The target is the Fur family transcriptional regulator from Streptomyces, and the sequence used may be only one domain of it.

Target sequence: MRRVRPKPQRRRRGRERVAERRADVIAALKENAGFLTASELHATMVRSGNTIGLTTVYRALARAEREGLLEAVRQDGGARAYRHLPQVHAHHLTCRECGHGVLFASAEFEAWVETLGQRYGFLDVRHAVSATGTCSGCTTALNPDSD

Starting binder sequence: MRFEFGDNSLSYFRPNEDGSLVEVWSVSERPGGMAFGVIDPDDPSDVFPFPLDADVVEGLRFSLLAIDPDDPDIRRALRLLDRLYREDRRARAQ

Backbone model:
Amino acid sequence: MRRVRPKPQRRRRGRERVAERRADVIAALKENAGFLTASELHATMVRSGNTIGLTTVYRALARAEREGLLEAVRQDGGARAYRHLPQVHAHHLTCRECGHGVLFASAEFEAWVETLGQRYGFLDVRHAVSATGTCSGCTTALNPDSD
Amino acid sequence: MRFEFGDNSLSYFRPNEDGSLVEVWSVSERPGGMAFGVIDPDDPSDVFPFPLDADVVEGLRFSLLAIDPDDPDIRRALRLLDRLYREDRRARAQ
């Protein structure tokens, strides 16, 4: 079996899943400020050692844009450039007893929220969610004599 | 790898070691001008067309030259892409 270095070379099978490649493209966009065209993004990913193909980048960008994960603009010369839309929709889960909090995000919930504008005839829908519960530490403290 | 050259079209096919296709794309005429069609080899009905703009040409040039800049079919493909881009741009400006 041939050992390959973590360089631009691919291992011996090139089967790629669309979801895995989309995650790579989105991660690369997150690492770059501003807008990138598809060829700029591909070149950036190749320079960092990713073996992704150009057509895979184009497919991933098209799908991610359709799903609302990217902002796209037309640059001078007509090319489309892309930027990741940050998940500013991280939400709080907070312990009612001690105030310990965590941030969480859910792609499924964000997708459902996106349908509300169309369903009810609103533009630029924004939301904030908070959730409360009792953390495991406080659950343990509430039952200290369960030995 | 394999190209198919038409008068106003170019197709590219890259097989895996077992003969199955790993990468397929085309440049061809569509309503509205020349388009770069990205084809999913695992689902050929899932085609993503893009206008043949400068970014597409630059990305294809980078990718093809990275394979073998001295390959005569690659050089022919690059000349055809440049011609199709120039002619499409000229037609859109009218």
């Amino acid at each position: 079996m041939r050992r390959v270095r973590p360089k631009p070379q691919r291992r011996r099978r090139g089967r790629e899943r669309v979801a895995e490649r989309r995650a790579d493209v989105i991660a690369a966009l997150k690492e770059n400020a501003g807008f990138l065209t598809a060829s700029e993004l591909h070149a950036t990913m190749v320079r960092s050692g990713n073996t992704i193909g150009l057509t895979t980048v184009y497919r991933a960008l098209a799908r991610a844009e359709r799903e609302g994960l990217l902002e796209a603009v037309r640059q001078d010369g007509g090319a489309r450039a892309y930027r990741h839309l940050p998940q500013v929709h991280a939400h709080h889960l907070t312990c009612r007893e001690c105030g310990h909090g965590v941030l969480f995000a859910s792609a499924e919930f964000e997708a459902w929220v996106e349908t509300l504008g169309q369903r009810y005839g609103f533009l630029d829908v924004r939301h904030a969610v908070s959730a409360t519960g009792t953390c495991s530490g406080c659950t343990t403290a509430l039952n200290p004599d369960s030995d | 790898m394999r190209f198919e050259f038409g008068d106003n079209s170019l197709s590219y096919f890259r097989p895996n070691e077992d003969g199955s296709l790993v990468e397929v794309w085309s440049v061809s005429e569509r309503p509205g001008g020349m388009a770069f069609g990205v084809i999913d080899p695992d689902d050929p009905s899932d085609v993503f067309p893009f206008p043949l703009d400068a970014d597409v040409v630059e990305g294809l040039r980078f990718s093809l030259l990275a394979i073998d800049p001295d390959d005569p079919d690659i050089r022919r493909a690059l000349r055809l892409l440049d011609r199709l881009y120039r002619e499409d741009r000229r037609a859109r400006a009218q």

Both the structures and the binding outcomes described here are model predictions, and experiments could show something different.

The first design carried E17L/S63T. In the starting binder, E17 sat in a loop with no steady contact to the target, and S63, on the first helix, only grazed the target's H42 and L54. It would seem that E17L/S63T left predicted affinity for the target where it was, so the starting binder remained the incumbent. L17 still found no partner, and T63 stayed at the same loose distance from H42 and L54. Both positions probably lie too far out for such small changes to matter.

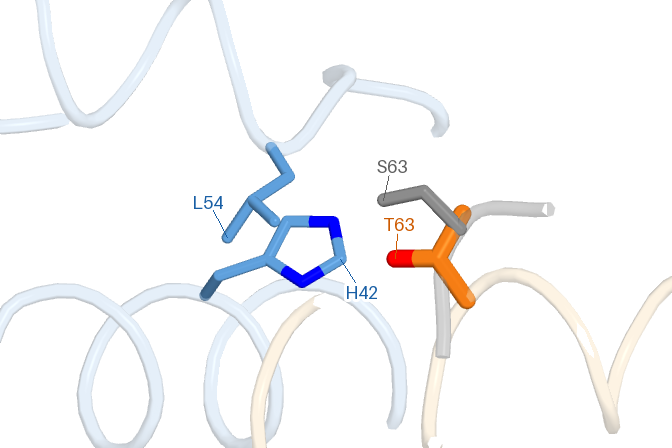
Close-up of S63T near the target's H42 and L54, with the old side chain in gray, the new one in orange and the target's residues in blue. These views use one predicted model apiece and draw its polar contacts as dashes; the discussion ignores those that don't recur across predictions.

The next design tested D46W on its own. D46, on the fifth strand, formed a salt bridge with the target's R63. Record for D46W. Predicted outcome: loss of affinity, and the incumbent stayed. W46 made no steady contact with the target, and the binder's pose shifted, with P41 now resting against the target's R59. The likely reason is that an acid paired with an arginine was given up and the new ring found nothing to replace it.

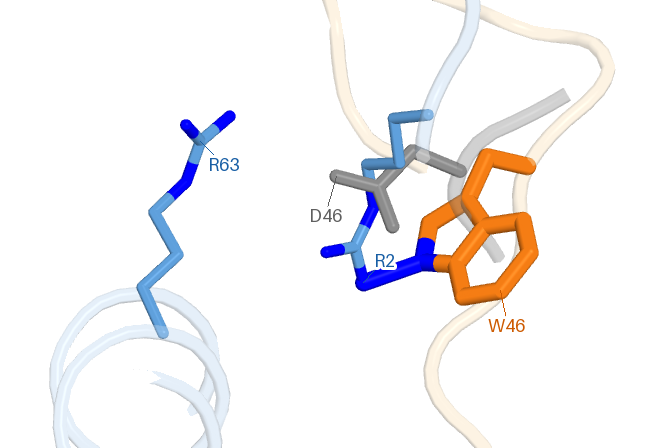
Close-up of D46W, with the target's R2 and R63 drawn.

The third design combined S20E/D40I. S20, on the third strand, had no steady contact, while D40, on the fourth, lay loosely near the target's V18, R59 and R63. It seems that the S20E/D40I variant was a stronger predicted binder of the target than the incumbent, and it took over that role. E20 still touched nothing. I40 now lay near A62, R63 and R66, though only loosely. The whole binder had shifted: the backbone of I39 hydrogen-bonded to R59 and P41 packed against R59, while the salt bridge from D46 to R63, the packing of V38 on T55 and the hydrogen bond from D55 to Y58 were lost. A greasy side chain may suit the alanine and the carbon-rich stretches of the arginines here, but the two mutations were not separated.

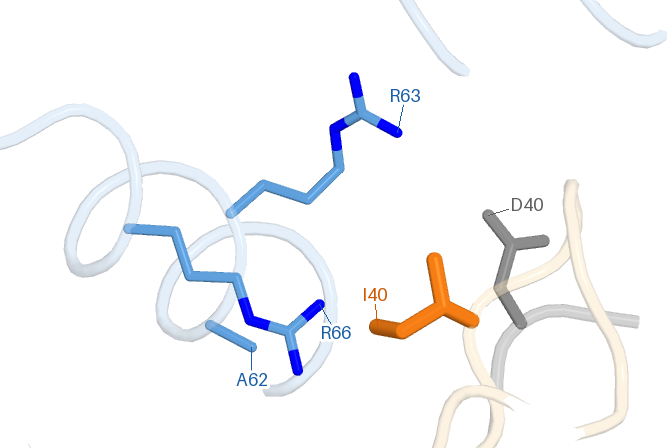
Close-up of D40I, with the old binder laid onto the new pose and the target's A62, R63 and R66 drawn.

S45G came next, made on that new incumbent. S45 sat in a loop and had no steady contact with the target. It was S45G that was being evaluated, and the resulting binder was predicted to be a tighter binder of the target than the incumbent, so it was carried forward. G45 touched the target no more than the serine had, so the contacts do not explain the gain. Glycine does allow a loop more freedom, which may have helped indirectly.

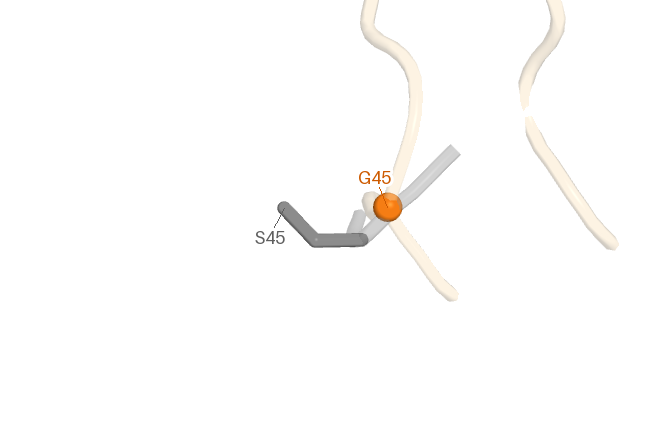
Close-up of S45G, where no target residue is close enough to be drawn.

The following design changed two aromatics, F36W/F48L. F36, on the fourth strand, packed on the target's Y58. F48, on the fifth, packed on A62, E65 and R66. For the F36W/F48L variant, predicted binding to the target probably deteriorated, and by a large margin; the incumbent stayed. The model could not settle on a dependable placement, so no new contacts can be read. One ring had been enlarged and the other replaced by a smaller, non-aromatic side chain, and either change could have upset the packing.

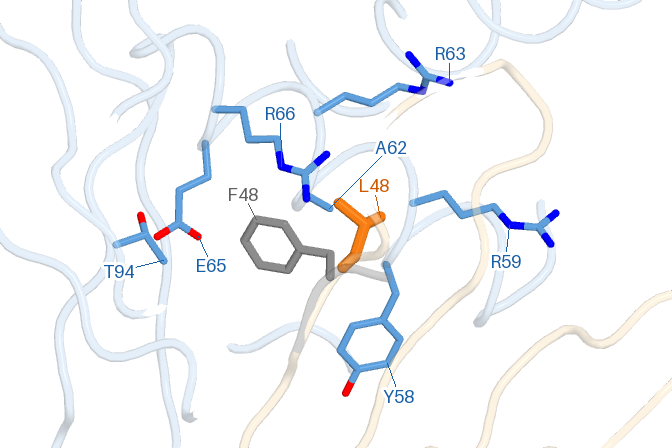
Close-up of F48L, laid onto the earlier design's pose, with the target's Y58, R59, A62, R63, E65, R66 and T94 drawn.

F48 was changed again in F48R/E58R. The phenylalanine still packed on A62, E65 and R66, while E58, on the first helix, had no steady contact. It would seem that F48R/E58R left predicted affinity for the target far lower, and the incumbent was kept. Again the predicted placement was too uncertain to interpret. An arginine at 48 would bring positive charge towards the target's R66, a plausible source of trouble, although E58R may have contributed.

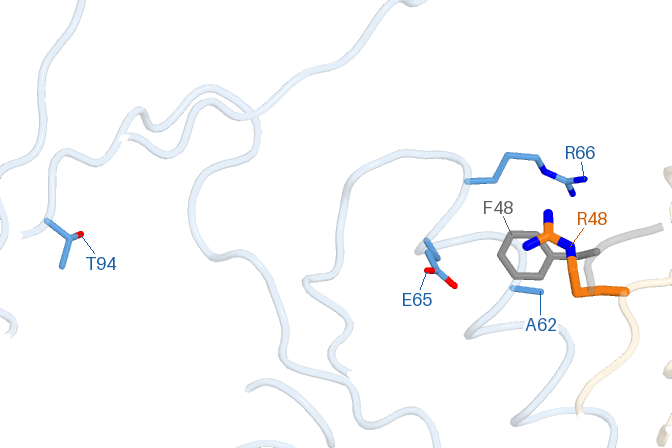
Close-up of F48R, with the target's A62, E65, R66 and T94 drawn.

The opposite charge was tried in P41Y/F48E. P41, in a loop, packed on the target's R59, and F48 held the contacts already described. Record for P41Y/F48E. Predicted outcome: a large loss of affinity, with the incumbent unchanged. No trustworthy pose emerged. A glutamate at 48 could in principle pair with R66, but it would also face E65 and lack the aromatic surface that packed on A62. The change at P41 clouds the verdict.

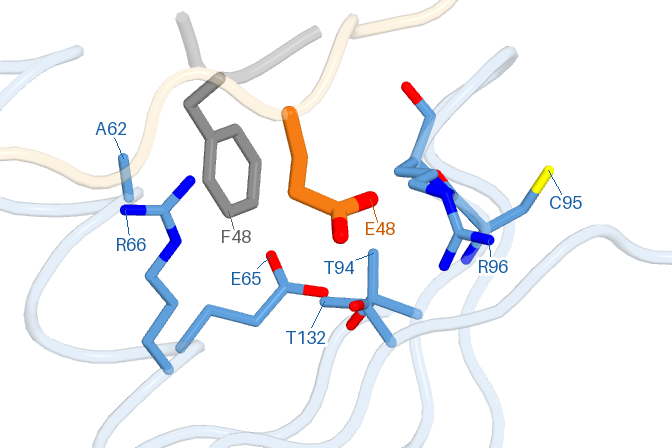
Close-up of F48E, laid onto the earlier design's pose, with the target's A62, E65, R66, T94, C95, R96 and T132 drawn.

R30F/F36L was next. R30, in a loop, packed on the target's E97, an oppositely charged neighbor, and F36 packed on Y58. It seems that the R30F/F36L variant was predicted to bind the target much less strongly than the incumbent, which therefore stayed. F30 lost the contact with E97. L36 still reached Y58, and after a shift in pose I40 packed on A62 and R66. The loss may reflect a missing charged partner, a poorer match to the tyrosine ring, or both.

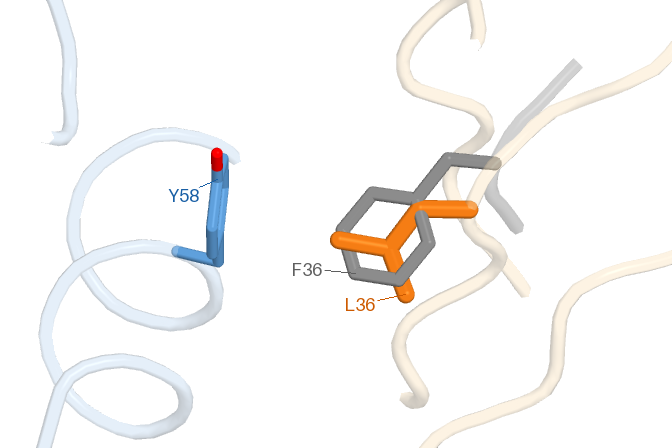
Close-up of F36L, with the target's Y58 drawn.

D55E then tested a single added carbon. D55, on the first helix, was the most heavily hydrogen-bonded residue in the interface: its side chain bonded to T37, to S39 and to the backbone of A38 and S39, and its own backbone bonded to S39. It was D55E that was being evaluated, and the resulting binder was predicted to be a far looser binder of the target than the incumbent, which was retained. E55 kept its side-chain bonds to T37, S39 and the backbone of S39, but lost the one to the backbone of A38 and its own backbone bond to S39. Nearby, V24 moved from T55 to R59, V38 came away from Y58, and D53 from A79. The charge was unchanged, so the extra length probably spoiled a close fit.

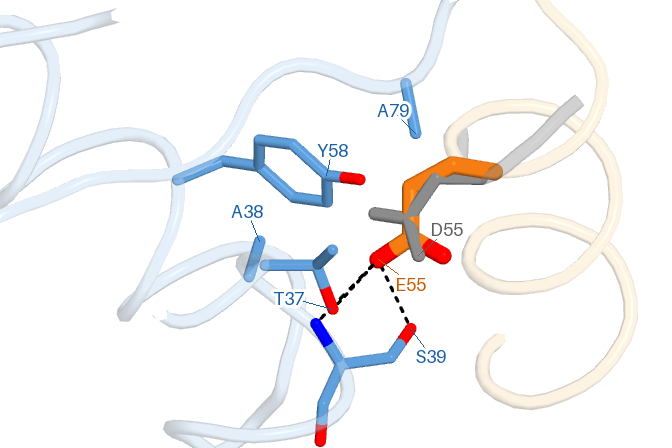
Close-up of D55E, with the target's T37, A38, S39, Y58 and A79 drawn.

The same position changed again in P49T/D55Y. P49, on the fifth strand, packed on the target's R96, and D55 held its network around T37, A38 and S39. For the P49T/D55Y variant, predicted binding to the target probably deteriorated severely, and the incumbent stood. The model gave no reliable pose. Tyrosine is much larger than aspartate and carries no carboxylate, so it is unlikely to reproduce that network, though P49T could share the blame.

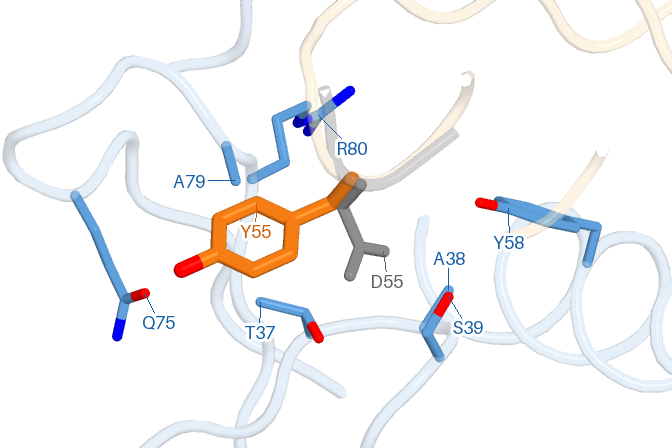
Close-up of D55Y, laid onto the earlier design's pose, with the target's T37, A38, S39, Y58, Q75, A79 and R80 drawn.

G59L filled a sparse spot on the first helix. G59 did no more than skim the target's S39 and L54. It would seem that G59L left predicted affinity for the target where it was, and the incumbent was not replaced. That is surprising, because L59 packed on A38, S39, H42, L54 and Y58, while F50 gained L61, L60 gained L54 and F62 gained H42. The contacts do not explain why so much added packing brought no predicted benefit.

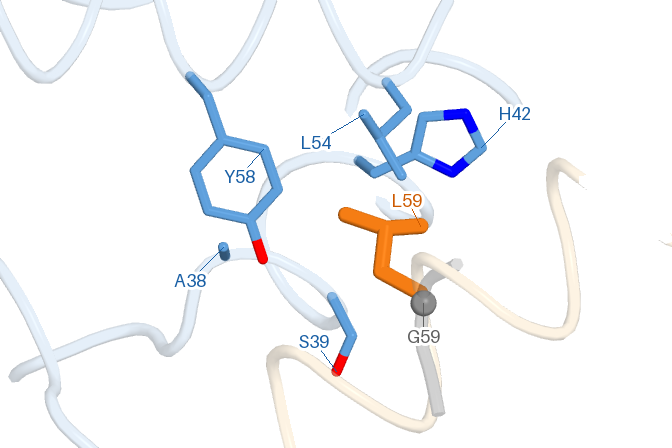
Close-up of G59L, with the target's A38, S39, H42, L54 and Y58 drawn.

R30T/D46N trimmed two charges. R30 packed on the target's E97, and D46, in the incumbent's pose, formed a salt bridge with R66. Record for R30T/D46N. Predicted outcome: loss of affinity, so the incumbent remained. T30 made no steady contact, and N46 kept only a hydrogen bond to R66. Losing charge at both sites is a reasonable explanation, but the design does not show which mattered more.

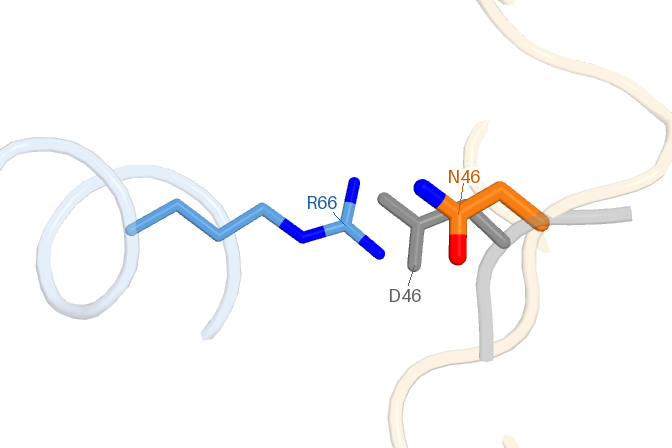
Close-up of D46N, with the target's R66 drawn.

D46W returned in a new setting as D46W/A54Y. D46 still had its salt bridge with R66, and A54, at the start of the first helix, had no steady contact. It seems that the D46W/A54Y variant was predicted to bind the target more strongly than the incumbent, and it became the new one. W46 now packed on A62, R63 and R66, and Y54 on G77 and A79. I40 also gained R63, while F48 gave up R66. Broad aromatic surface over alanine and arginine side chains may have repaid the lost salt bridge, although Y54 could account for part or all of the gain.

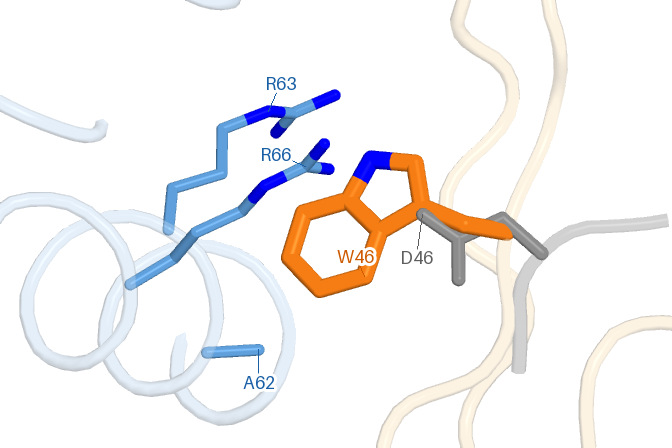
Close-up of D46W, with the target's A62, R63 and R66 drawn.

I39Y followed on this updated binder. I39, on the fourth strand, hydrogen-bonded to the target's R59 through its backbone. It was I39Y that was being evaluated, and the resulting binder was predicted to be a far looser binder of the target than the incumbent, which stayed. Y39 kept the backbone bond, but the pose shifted: V24 lost T55, V38 lost Y58 and I40 lost R59. P44 gained R66, and the backbone of P49 gained a bond to R80. The bulkier side chain may have disturbed the binder around it, since the direct contact survived.

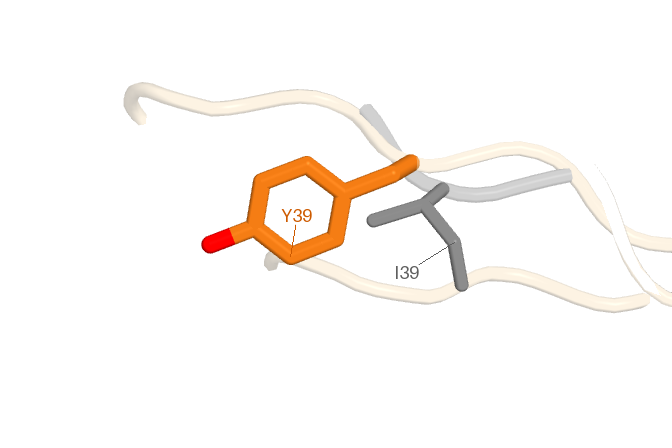
Close-up of I39Y, where no target residue is close enough to be drawn.

F36M/F50A removed two rings at once. F36 packed on Y58, and F50, on the fifth strand, packed on Y58, L61 and A62. For the F36M/F50A variant, predicted binding to the target probably deteriorated, again by a wide margin, leaving the incumbent in place. No dependable pose was found. Alanine leaves far less surface to cover Y58, L61 and A62, but the change at F36 cannot be excluded as a cause.

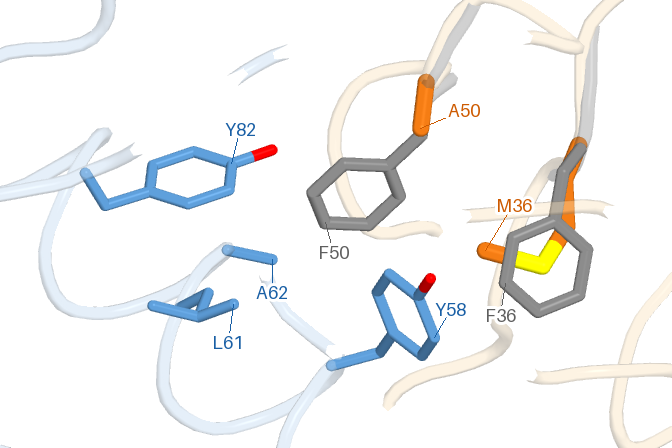
Close-up of F50A and F36M, laid onto the earlier design's pose, with the target's Y58, L61, A62 and Y82 drawn.

F50Y/D55P kept a ring at position 50 while altering the aspartate. F50 packed on the same three residues, and D55 still bonded to T37, A38 and S39. It would seem that F50Y/D55P left predicted affinity for the target much lower, and the incumbent held. The pose was too uncertain to read. Proline has no carboxylate with which to make the aspartate's side-chain bonds, a likely contributor, while the hydroxyl added at position 50 remains untested by itself.

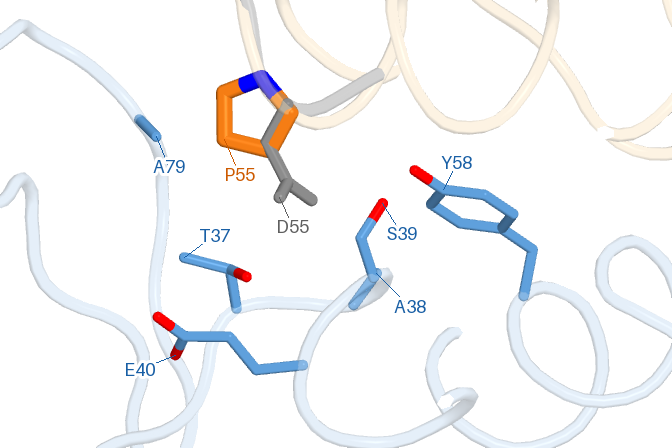
Close-up of D55P, laid onto the earlier design's pose, with the target's T37, A38, S39, E40, Y58 and A79 drawn.

F50V/P51D paired a smaller side chain with a new charge. F50 had its contacts with Y58, L61 and A62, and P51, beside it on the fifth strand, packed on R80. Record for F50V/P51D. Predicted outcome: a large loss of affinity, and the incumbent was unchanged. No trustworthy placement resulted. Valine covers less surface than phenylalanine, which may have weakened the packing; an acid near R80 did not rescue the pair.

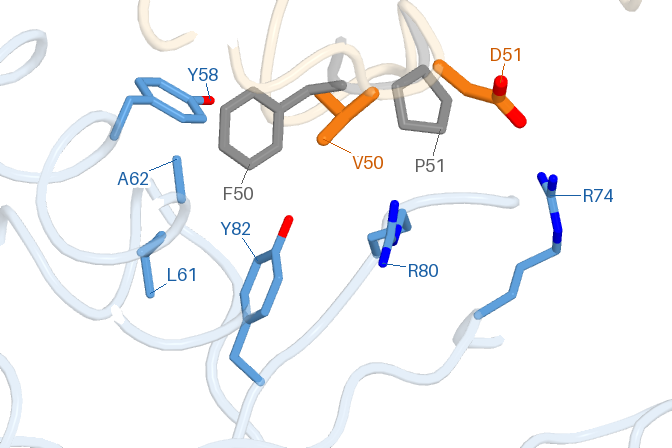
Close-up of F50V and P51D, laid onto the earlier design's pose, with the target's Y58, L61, A62, R74, R80 and Y82 drawn.

The best design overall was therefore the D46W/A54Y binder, which also carried S20E, D40I and S45G. It was predicted to bind far better than the starting binder, with a confidently modelled interface.

Final binder sequence: MRFEFGDNSLSYFRPNEDGELVEVWSVSERPGGMAFGVIIPDDPGWVFPFPLDYDVVEGLRFSLLAIDPDDPDIRRALRLLDRLYREDRRARAQ

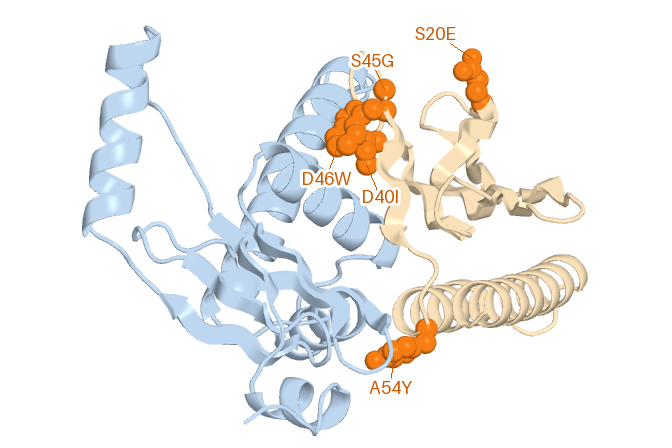
The whole final complex, with the target in pale blue, the binder in pale orange and the side chains that differ from the start shown as orange spheres.

Overall, the predictions favor a binder that lays a mostly greasy, aromatic face against the target's Y58, L61 and A62, extends it over R59, R63 and R66, and anchors one end by hydrogen bonds at T37 to S39. For that anchor they favor aspartate at 55: glutamate alone was predicted to be far worse, and tyrosine and proline also fared badly, each alongside another mutation. Phenylalanine is the safest choice at 36, 48 and 50, since every design that replaced one was predicted to be far worse, though always with a second change. At 48, neither charge offered a way out.

Around the arginines, position 46 depends on its setting. Tryptophan was predicted to hurt in the starting binder but belonged to a winning pair later, once the pose had changed and Y54 was present. Isoleucine at 40 is favored with similar caution, because it arrived with S20E. Isoleucine at 39 is worth keeping, as tyrosine was predicted to be far worse even with its backbone bond to R59 intact. R30, facing E97, also looks worth keeping, although both designs that lost it changed a second contact too.

Finally, contact counts alone are a poor guide here: G59L added plenty of packing for no predicted gain, while S45G was predicted to help without touching the target.